The nanobody in this design run covered a mostly stranded face of its target, a DUF3859 domain-containing protein from Betaproteobacteria, along with several neighboring loop residues. That surface is mixed: leucines and valines give it greasy patches, tyrosines add aromatic rings, and arginines and acidic residues bring charge of both signs. Every structure and every binding outcome described here came from a structure prediction model, and none was measured. Whether any of these designs really binds is unknown.

Target sequence: MRYQALLQVVGFWLLASSCAEAAAPISPPTGAVVRYGLCAQRDRVSYTQPQSTAGYATTGLLQLSETTTDVPLRKGVGFGFVWKANNLPARPVVTYRVEHPSITRPDGVTLDHFEEDLQEDSVNGSIETIDCYILSEDHELVPGQWTLSVFFRGSLLAKKIFRVYESKL

Starting nanobody sequence: QVQLQESGGGLVQAGGSLRLSCKASGIIISIYVMTWYRQAPGKERELVALINRNGRPATVDSVKGRFTISRDNVQNTVYLEMNNLKPEDTAVYYCNARYEVTLDDYWGQGTQVTVSS

In silico complex, binder last:
């Protein structure tokens, strides 16, 4: 009887459709800044990043310290935040954006921002992690407003504005 | 329960190679900064290499070009590939995992690397 094969295929189809239809509507991603301030990078190591304002980047162990948006203009000083977000896929590509005053690199390129896309891992649709910028080069030592932002597919998850100020002795 | 288990240490002649492994259980290594440290007798523990949560590797200058850190997120394992080994690389090598949000960390028990002349 040819209907037995059709019933098995329909049964498999209905189970797959039921799983898809039983899936709750996907809530939009939501995010917030949890903590912010000065940021230290321990065990710091540099790597090439031609898209960044420094022309390289650093990796290491990040640690927030003083809660402030006022950042002294000094080489080696970092600032940033812990952010969290919910309703993300398991392995989202997250965009980290830095906006800053106009800076001219030694190679003659003038920038006022850059972005980096990174693949993150969520745990049950949630991320909680740190984003910091470290003032690393003399050409980056320009006072003014620095904005760190985190996006997923164009949606803002977290943002904080910092003021990098000239320290008076 | 979080466990980090190092393996792959041993005795090797100068100029030789070893690969250390650190298998993790109870954590997902891709949300941690994974780090190799070493400690020679009578010396302070020192950084060798790290890999951040995004998979960005880094090594200190004294081993740059000779050592490579990598990870396998499927096997939940971090590696240290050590080439052109020197007697001064002799130490106990430790795996560390740190969660940057809380600064909680975990340590393995270490694996001995001995480089003979």
């Amino acid at each position: 009887m040819r209907y037995q094969a059709l019933l098995q295929v329909v049964g498999f189809w209905l189970l797959a459709s039921s799983c898809a239809e039983a899936a709750a509507p996907i809530s939009p991603p939501t995010g917030a800044v949890v903590r912010y301030g000065l940021c230290a990078q321990r065990d710091r190591v540099s790597y090439t990043q031609p898209q960044s304002t420094a022309g390289y980047a650093t990796t290491g162990l990040l640690q927030l310290s003083e809660t402030t948006t006022d950042v002294p203009l000094r080489k080696g000083v970092g600032f940033g935040f812990v952010w969290k977000a919910n309703n993300l896929p398991a392995r989202p590509v997250v965009t980290y954006r830095v906006e800053h005053p106009s800076i001219t690199r030694p190679d003659g390129v003038t920038l006022d921002h850059f972005e980096e896309d990174l693949q993150e891992d969520s745990v049950n649709g949630s991320i909680e992690t740190i984003d910091c910028y470290i003032l690393s080069e003399d050409h980056e030592l320009v006072p003014g407003q620095w904005t760190l932002s985190v996006f997923f597919r164009g949606s803002l998850l977290a943002k904080k504005i910092f003021r990098v100020y000239e320290s008076k002795l | 329960q979080v466990q980090l288990q190092e393996s792959g240490g041993g005795l090797v002649q100068a100029g030789g190679s070893l690969r250390l492994s650190c298998k993790a259980s109870g954590i997902i290594i891709s949300i941690y900064v994974m780090t190799w440290y070493r400690q020679a007798p009578g010396k302070e523990r020192e950084l060798v290499a790290l890999i951040n949560r995004n998979g960005r590797p880094a090594t200190v200058d004294s081993v740059k070009g000779r050592f490579t850190i990598s990870r396998d997120n499927v096997q939940n394992t971090v590696y240290l590939e050590m080439n052109n080994l020197k007697p001064e690389d002799t130490a106990v090598y430790y795996c560390n995992a740190r969660y940057e949000v809380t600064l909680d960390d975990y340590w393995g028990q270490g694996t001995q690397v001995t480089v003979s002349s």

Residues are numbered sequentially along each chain as shown, not by an antibody scheme.

In the starting model, CDR2 and CDR3 supplied most of the contacts. The binder's R53, in CDR2, made a salt bridge with the target's E120 and hydrogen-bonded to the target's Y96 and T129. Nearby, binder N54 lay against target L118, and binder L50 against target G60. In CDR3, binder R98 rested on target L61 but sat close to target R42, which carries the same charge. Binder E100 hydrogen-bonded to the backbone of target L62, while the backbone of binder V101 hydrogen-bonded to target R35. This starting design was the first reference.

The first mutant carried N to H at position 54, in CDR2. The substitution appeared beneficial to predicted binding, so H54 entered the reference. N54 had only packed against the target's L118. H54 kept that contact and added packing and a hydrogen bond to the target's E120. A likely reason is that histidine, a larger polar side chain, gave the acidic residue a partner that asparagine had not.

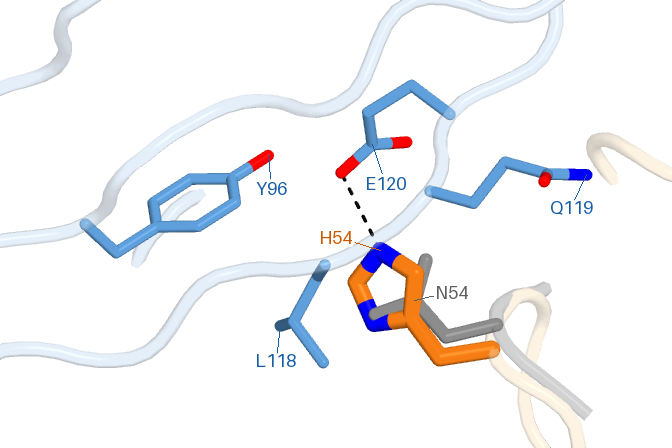
Close-up of N54H, with the old side chain in gray, the new one in orange and the target's Y96, L118, Q119 and E120 in blue. Dashes in these pictures mark polar contacts in a single prediction; only those that persist from model to model count as bonds in the text.

Next came R to K at position 56, also in CDR2. The mutant's predicted affinity probably stayed level with the reference, which was left unchanged. R56 had packed on and hydrogen-bonded to the target's Y47 and formed a salt bridge with the target's E116. In the model K56 did little more than graze the target's T59. Since losing those contacts cost nothing visible, they probably contributed little to the prediction.

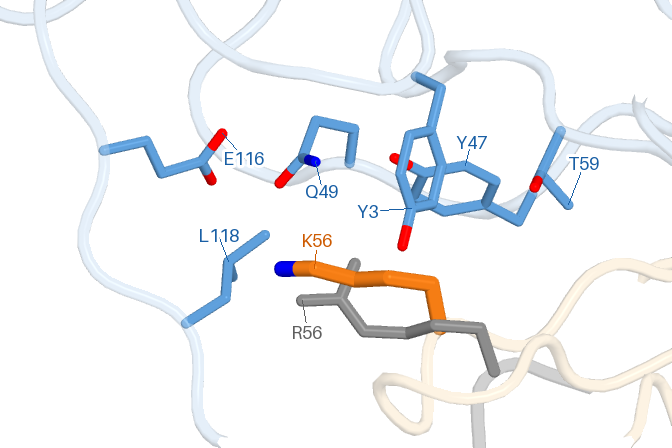
Close-up of R56K with the target's Y3, Y47, Q49, T59, E116 and L118.

Two CDR3 substitutions were then made together, R to Y at position 98 and E to S at position 100. For the pair, the predicted affinity showed a gain, and both were carried forward. R98 had packed on the target's L61 near the like-charged R42. Y98 packed on the target's L61 and L62 and hydrogen-bonded to the backbone of L62. S100 kept its predecessor's hydrogen bond to that backbone and its packing on the target's I130, but lost the packing on L62. The binder's D105 also gained a salt bridge with the target's R42. Exchanging a charge for an aromatic ring beside leucines and an arginine is a plausible source of the gain, though the pair was not separated.

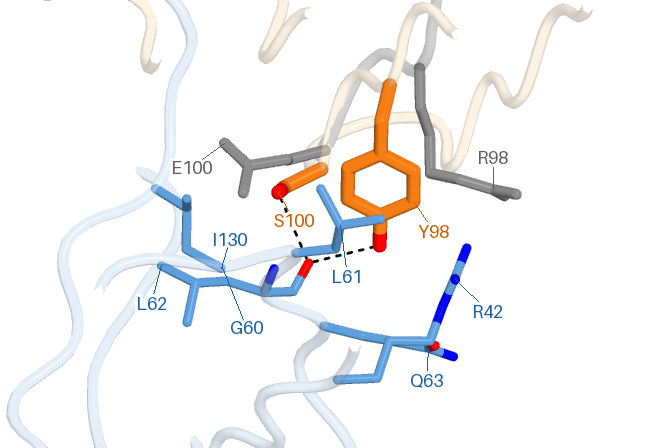
Close-up of R98Y and E100S with the target's R42, G60, L61, L62, Q63 and I130.

The following mutant changed Y to S at position 98. For binding to the target, this substitution was harmful by prediction, and the reference kept Y98. S98 still touched the target's L61 but lost both the packing on L62 and the hydrogen bond to its backbone. The salt bridge between the binder's D105 and the target's R42 disappeared too. Serine is probably too small to replace the tyrosine ring here.

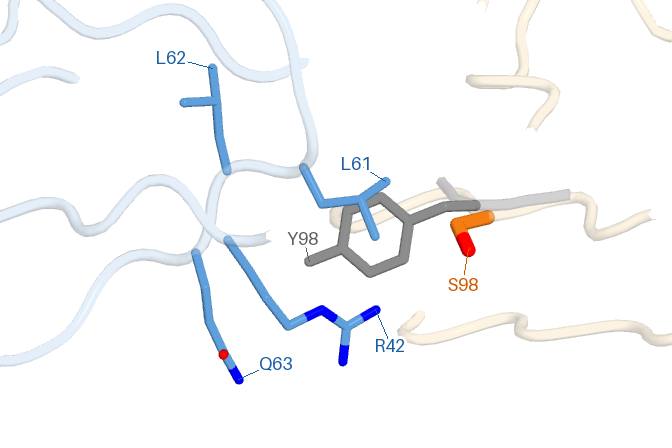
Close-up of Y98S with the target's R42, L61, L62 and Q63.

Position 98 was changed again, this time from Y to L. With this substitution, binding to the target was expected to decrease relative to the reference, which again stayed put. L98 packed on the target's L61 but not on L62, and it could not hydrogen-bond to the L62 backbone as Y98 had. Greasiness alone therefore seems not to have been enough; leucine lacks both the aromatic ring and the polar group of tyrosine.

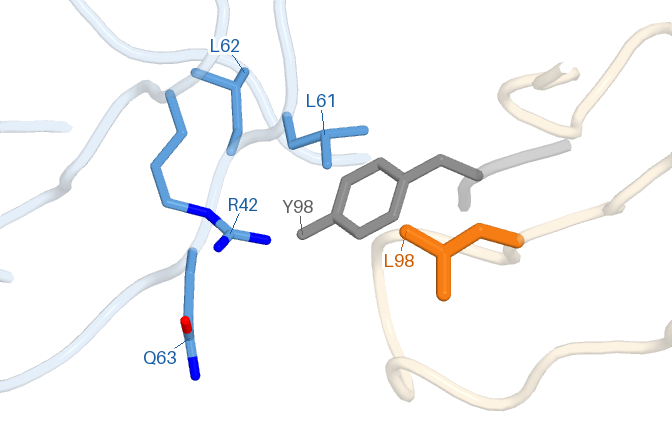
Close-up of Y98L with the target's R42, L61, L62 and Q63.

Another mutant combined V to I at position 33, in CDR1, with Y to W at position 98. Together they appeared inconsequential for predicted binding, and neither was adopted. I33 packed on the target's L61 just as V33 had. W98 packed on the target's R42 and L61 and kept the hydrogen bond to the backbone of L62. Tryptophan, like tyrosine, is aromatic and can hydrogen-bond, which may be why it was tolerated, although the pairing leaves each separate effect open.

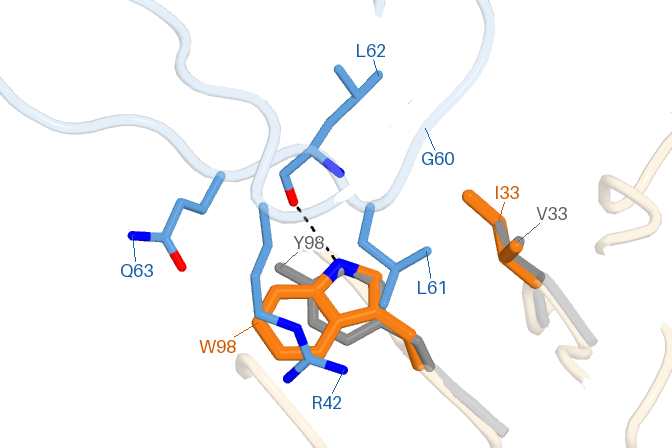
Close-up of V33I and Y98W with the target's R42, G60, L61, L62 and Q63.

At position 100, S was replaced by W. This mutant's predicted affinity probably sank far below that of the reference, and S100 was retained. S100 had made a hydrogen bond to the backbone of the target's L62 and packed on I130. W100 touched more of the target, reaching R35, Q63, L64, V82 and I130, yet the binder's L47, Y98 and V101 each lost a packing contact. The likeliest reason is size: the bulky ring seems to have gained its own contacts at its neighbors' expense.

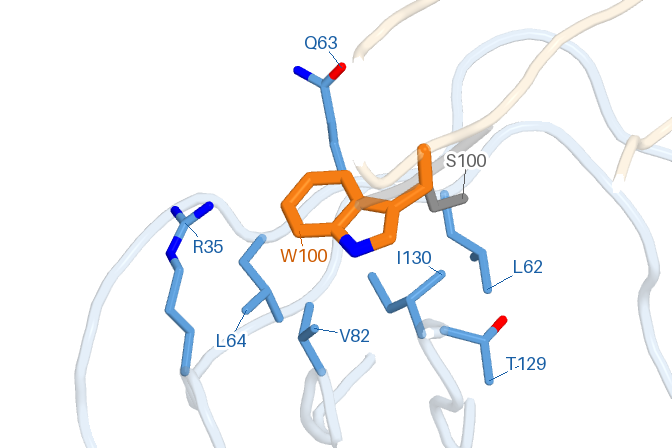
Close-up of S100W with the target's R35, L62, Q63, L64, V82, T129 and I130.

Attention moved to CDR2 with L to H at position 50. The predicted affinity showed a gain, and H50 joined the reference. L50 had packed on the target's V45 and T59. H50 held both contacts and added a hydrogen bond to the backbone of the target's D43, while the binder's V33 lost its packing on L61. Histidine's polarity probably explains the improvement, since leucine's side chain cannot hydrogen-bond.

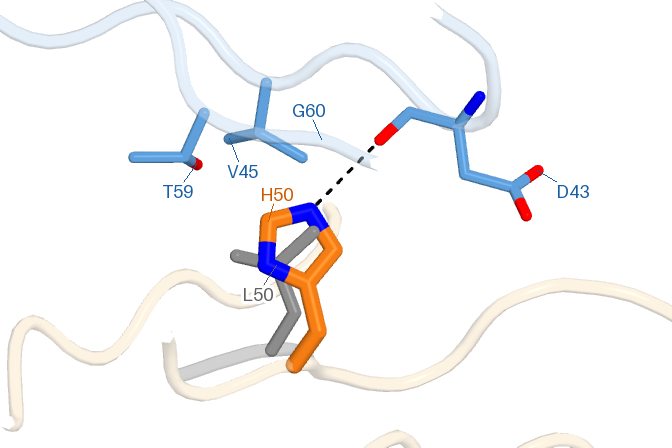
Close-up of L50H with the target's D43, V45, T59 and G60.

The next mutant had Y to D at position 99, in CDR3. For binding to the target, the substitution was inconsequential by prediction, so Y99 remained. Y99 had hydrogen-bonded to the backbone of the target's E128, whereas D99 made no lasting contact with the target. That hydrogen bond therefore probably carried little weight in the prediction.

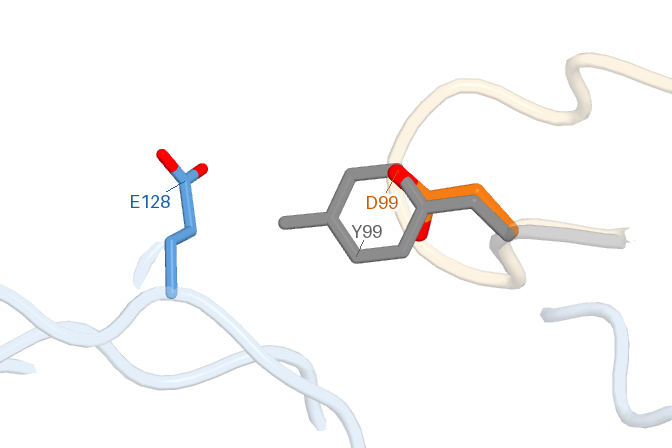
Close-up of Y99D with the target's E128.

R to K at position 56 was tested again, now beside H50, H54, Y98 and S100. With this substitution, binding was expected to stay level with the reference, and R56 was kept. R56 had packed on the target's Y47 and T59 and hydrogen-bonded to Y47; K56 retained only the packing on Y47. As in the earlier background, either long, positively charged side chain seemed acceptable.

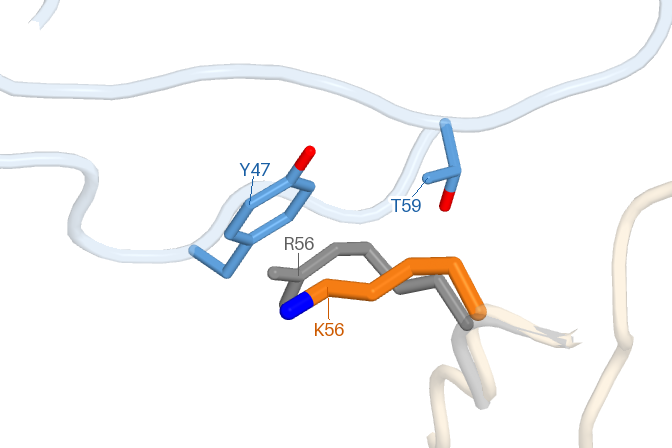
Close-up of R56K with the target's Y47 and T59.

Two CDR1 substitutions followed together, S to G at position 30 and V to Y at position 33. The pair appeared detrimental to predicted binding, and the reference did not change. S30 had packed on the target's D121, which G30 scarcely reached. Y33, by contrast, gained packing on the target's T59, G60 and L61 and hydrogen bonds to T59 and the G60 backbone. Those additions did not rescue the mutant, and the contacts do not show which substitution was to blame.

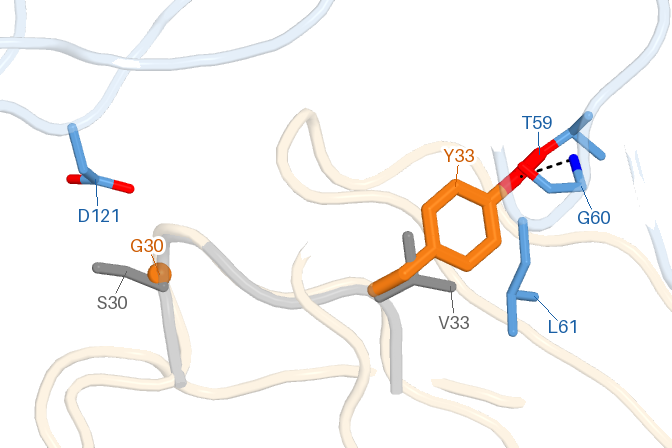
Close-up of S30G and V33Y with the target's T59, G60, L61 and D121.

S to G at position 30 then appeared with Y to Q at position 98. The double mutant's predicted affinity probably sank far below that of the reference, which was retained. G30 again lost most of its contact with the target's D121. Q98 kept only the packing on L61, giving up L62 and its backbone. Glutamine is polar but not aromatic, so the missing ring may have contributed, alongside an unknown share from G30.

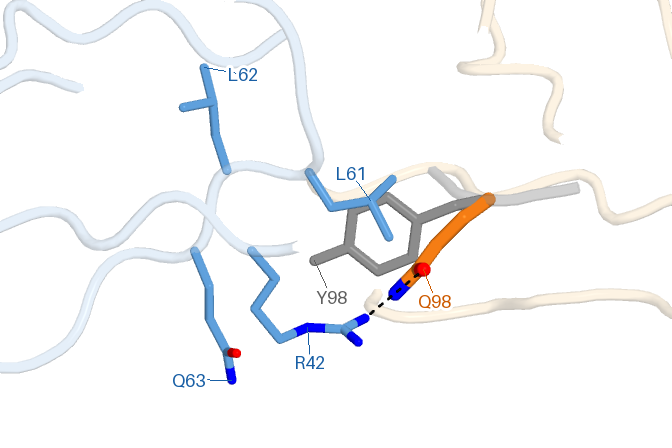
Close-up of Y98Q with the target's R42, L61, L62 and Q63.

Another double mutant took position 50 from H back to L and position 98 from Y back to R. The predicted affinity showed a large loss, and neither change was kept. L50 packed on the target's T59 but lost V45 and the hydrogen bond to the D43 backbone. R98 packed on L61 alone. Both positions lost polar contacts to the target's backbone, a plausible cause that cannot be divided between them.

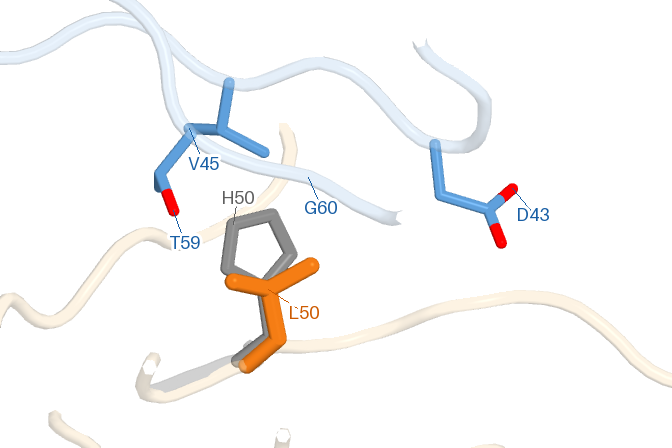
Close-up of H50L with the target's D43, V45, T59 and G60.

S to G at position 30 was next joined by Y to T at position 99. For binding to the target, the combination was strongly harmful by prediction, so the reference stood. G30 barely met the target's D121, and T99 made no steady contact where Y99 had bonded to the E128 backbone. D99 had lost that same bond without apparent cost, so its absence alone is a poor explanation. The contacts leave the size of the drop unexplained.

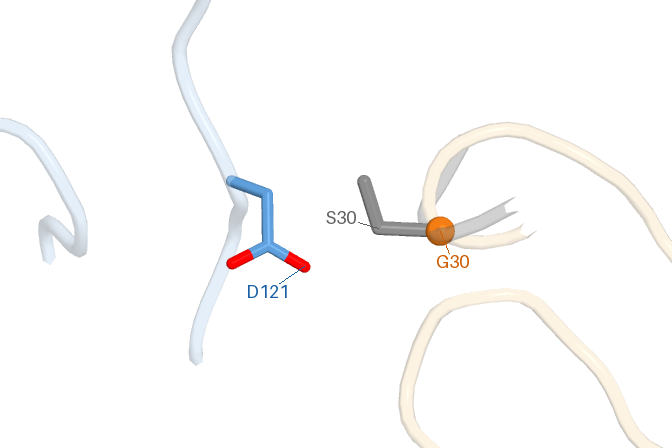
Close-up of S30G with the target's D121.

In CDR3, Y to R at position 98 was paired with S to D at position 100. With both in place, binding was expected to decrease sharply relative to the reference, which was not replaced. R98 packed on the target's L61 and again lay near the like-charged R42. D100 packed on L61, L62 and I130 and hydrogen-bonded to the L62 backbone, more than S100 had managed. Charge repulsion at position 98 may have outweighed those contacts.

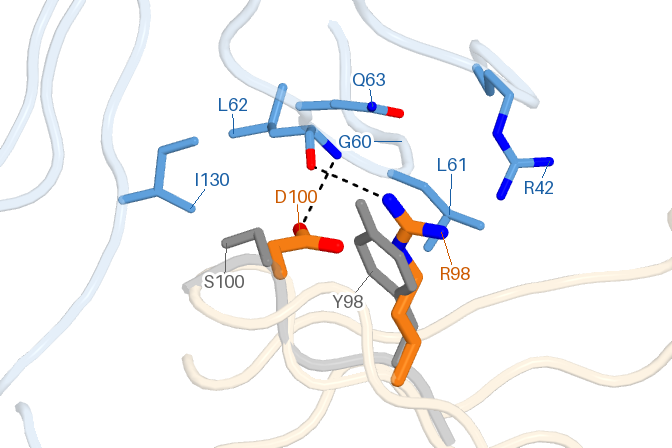
Close-up of Y98R and S100D with the target's R42, G60, L61, L62, Q63 and I130.

S to N at position 100 was then tried alone. It appeared detrimental to predicted binding, and S100 was kept. Both residues packed on the target's I130, so the listed contacts do not explain the decline. Asparagine is larger than serine, and a preference for a small residue here is a reasonable but tentative reading.

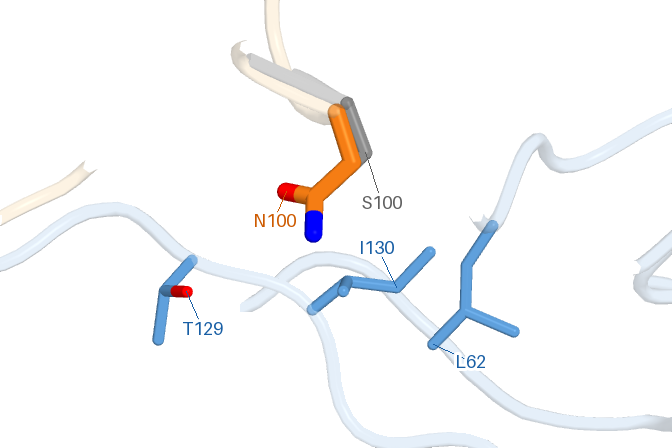
Close-up of S100N with the target's L62, T129 and I130.

The best design overall was therefore the reference carrying H50, H54, Y98 and S100. It was predicted to bind far better than the starting nanobody, with an interface the model placed confidently.

Final nanobody sequence: QVQLQESGGGLVQAGGSLRLSCKASGIIISIYVMTWYRQAPGKERELVAHINRHGRPATVDSVKGRFTISRDNVQNTVYLEMNNLKPEDTAVYYCNAYYSVTLDDYWGQGTQVTVSS

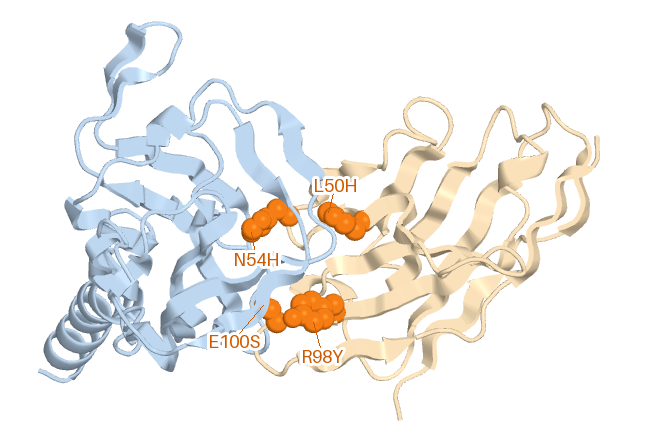
The whole final complex, with the target in pale blue, the binder in pale orange and the side chains that differ from the start as orange spheres.

For this target, the predictions favor a nanobody that works mainly through CDR2 and CDR3. Position 98 gave the most consistent lesson: it wants an aromatic side chain that can also hydrogen-bond, lying over the target's L61 and reaching the L62 backbone. Tyrosine did this, and tryptophan held level in a paired test. Serine and leucine were worse alone, while glutamine and arginine fared badly in combinations. Arginine also risks placing like charge near the target's R42.

Position 100 favors a small residue. Tryptophan was heavily penalized and asparagine did worse; aspartate failed too, but only alongside R98. In CDR2, histidine was favored at position 54, where it meets the target's L118 and E120, and at position 50, where it reaches the D43 backbone while packing on V45 and T59. Position 56 accepts arginine or lysine.

R53 was never varied, but its contacts with the target's E120, Y96 and T129 make it a sensible residue to keep, as does V101's backbone bond to R35. Glycine at position 30 is best avoided for now: every mutant containing it did worse, though always with a second substitution. Position 99 tolerated aspartate, so its contact seems dispensable. More broadly, added contacts did not guarantee a better prediction, and a new side chain has to suit its neighbors as well as the target.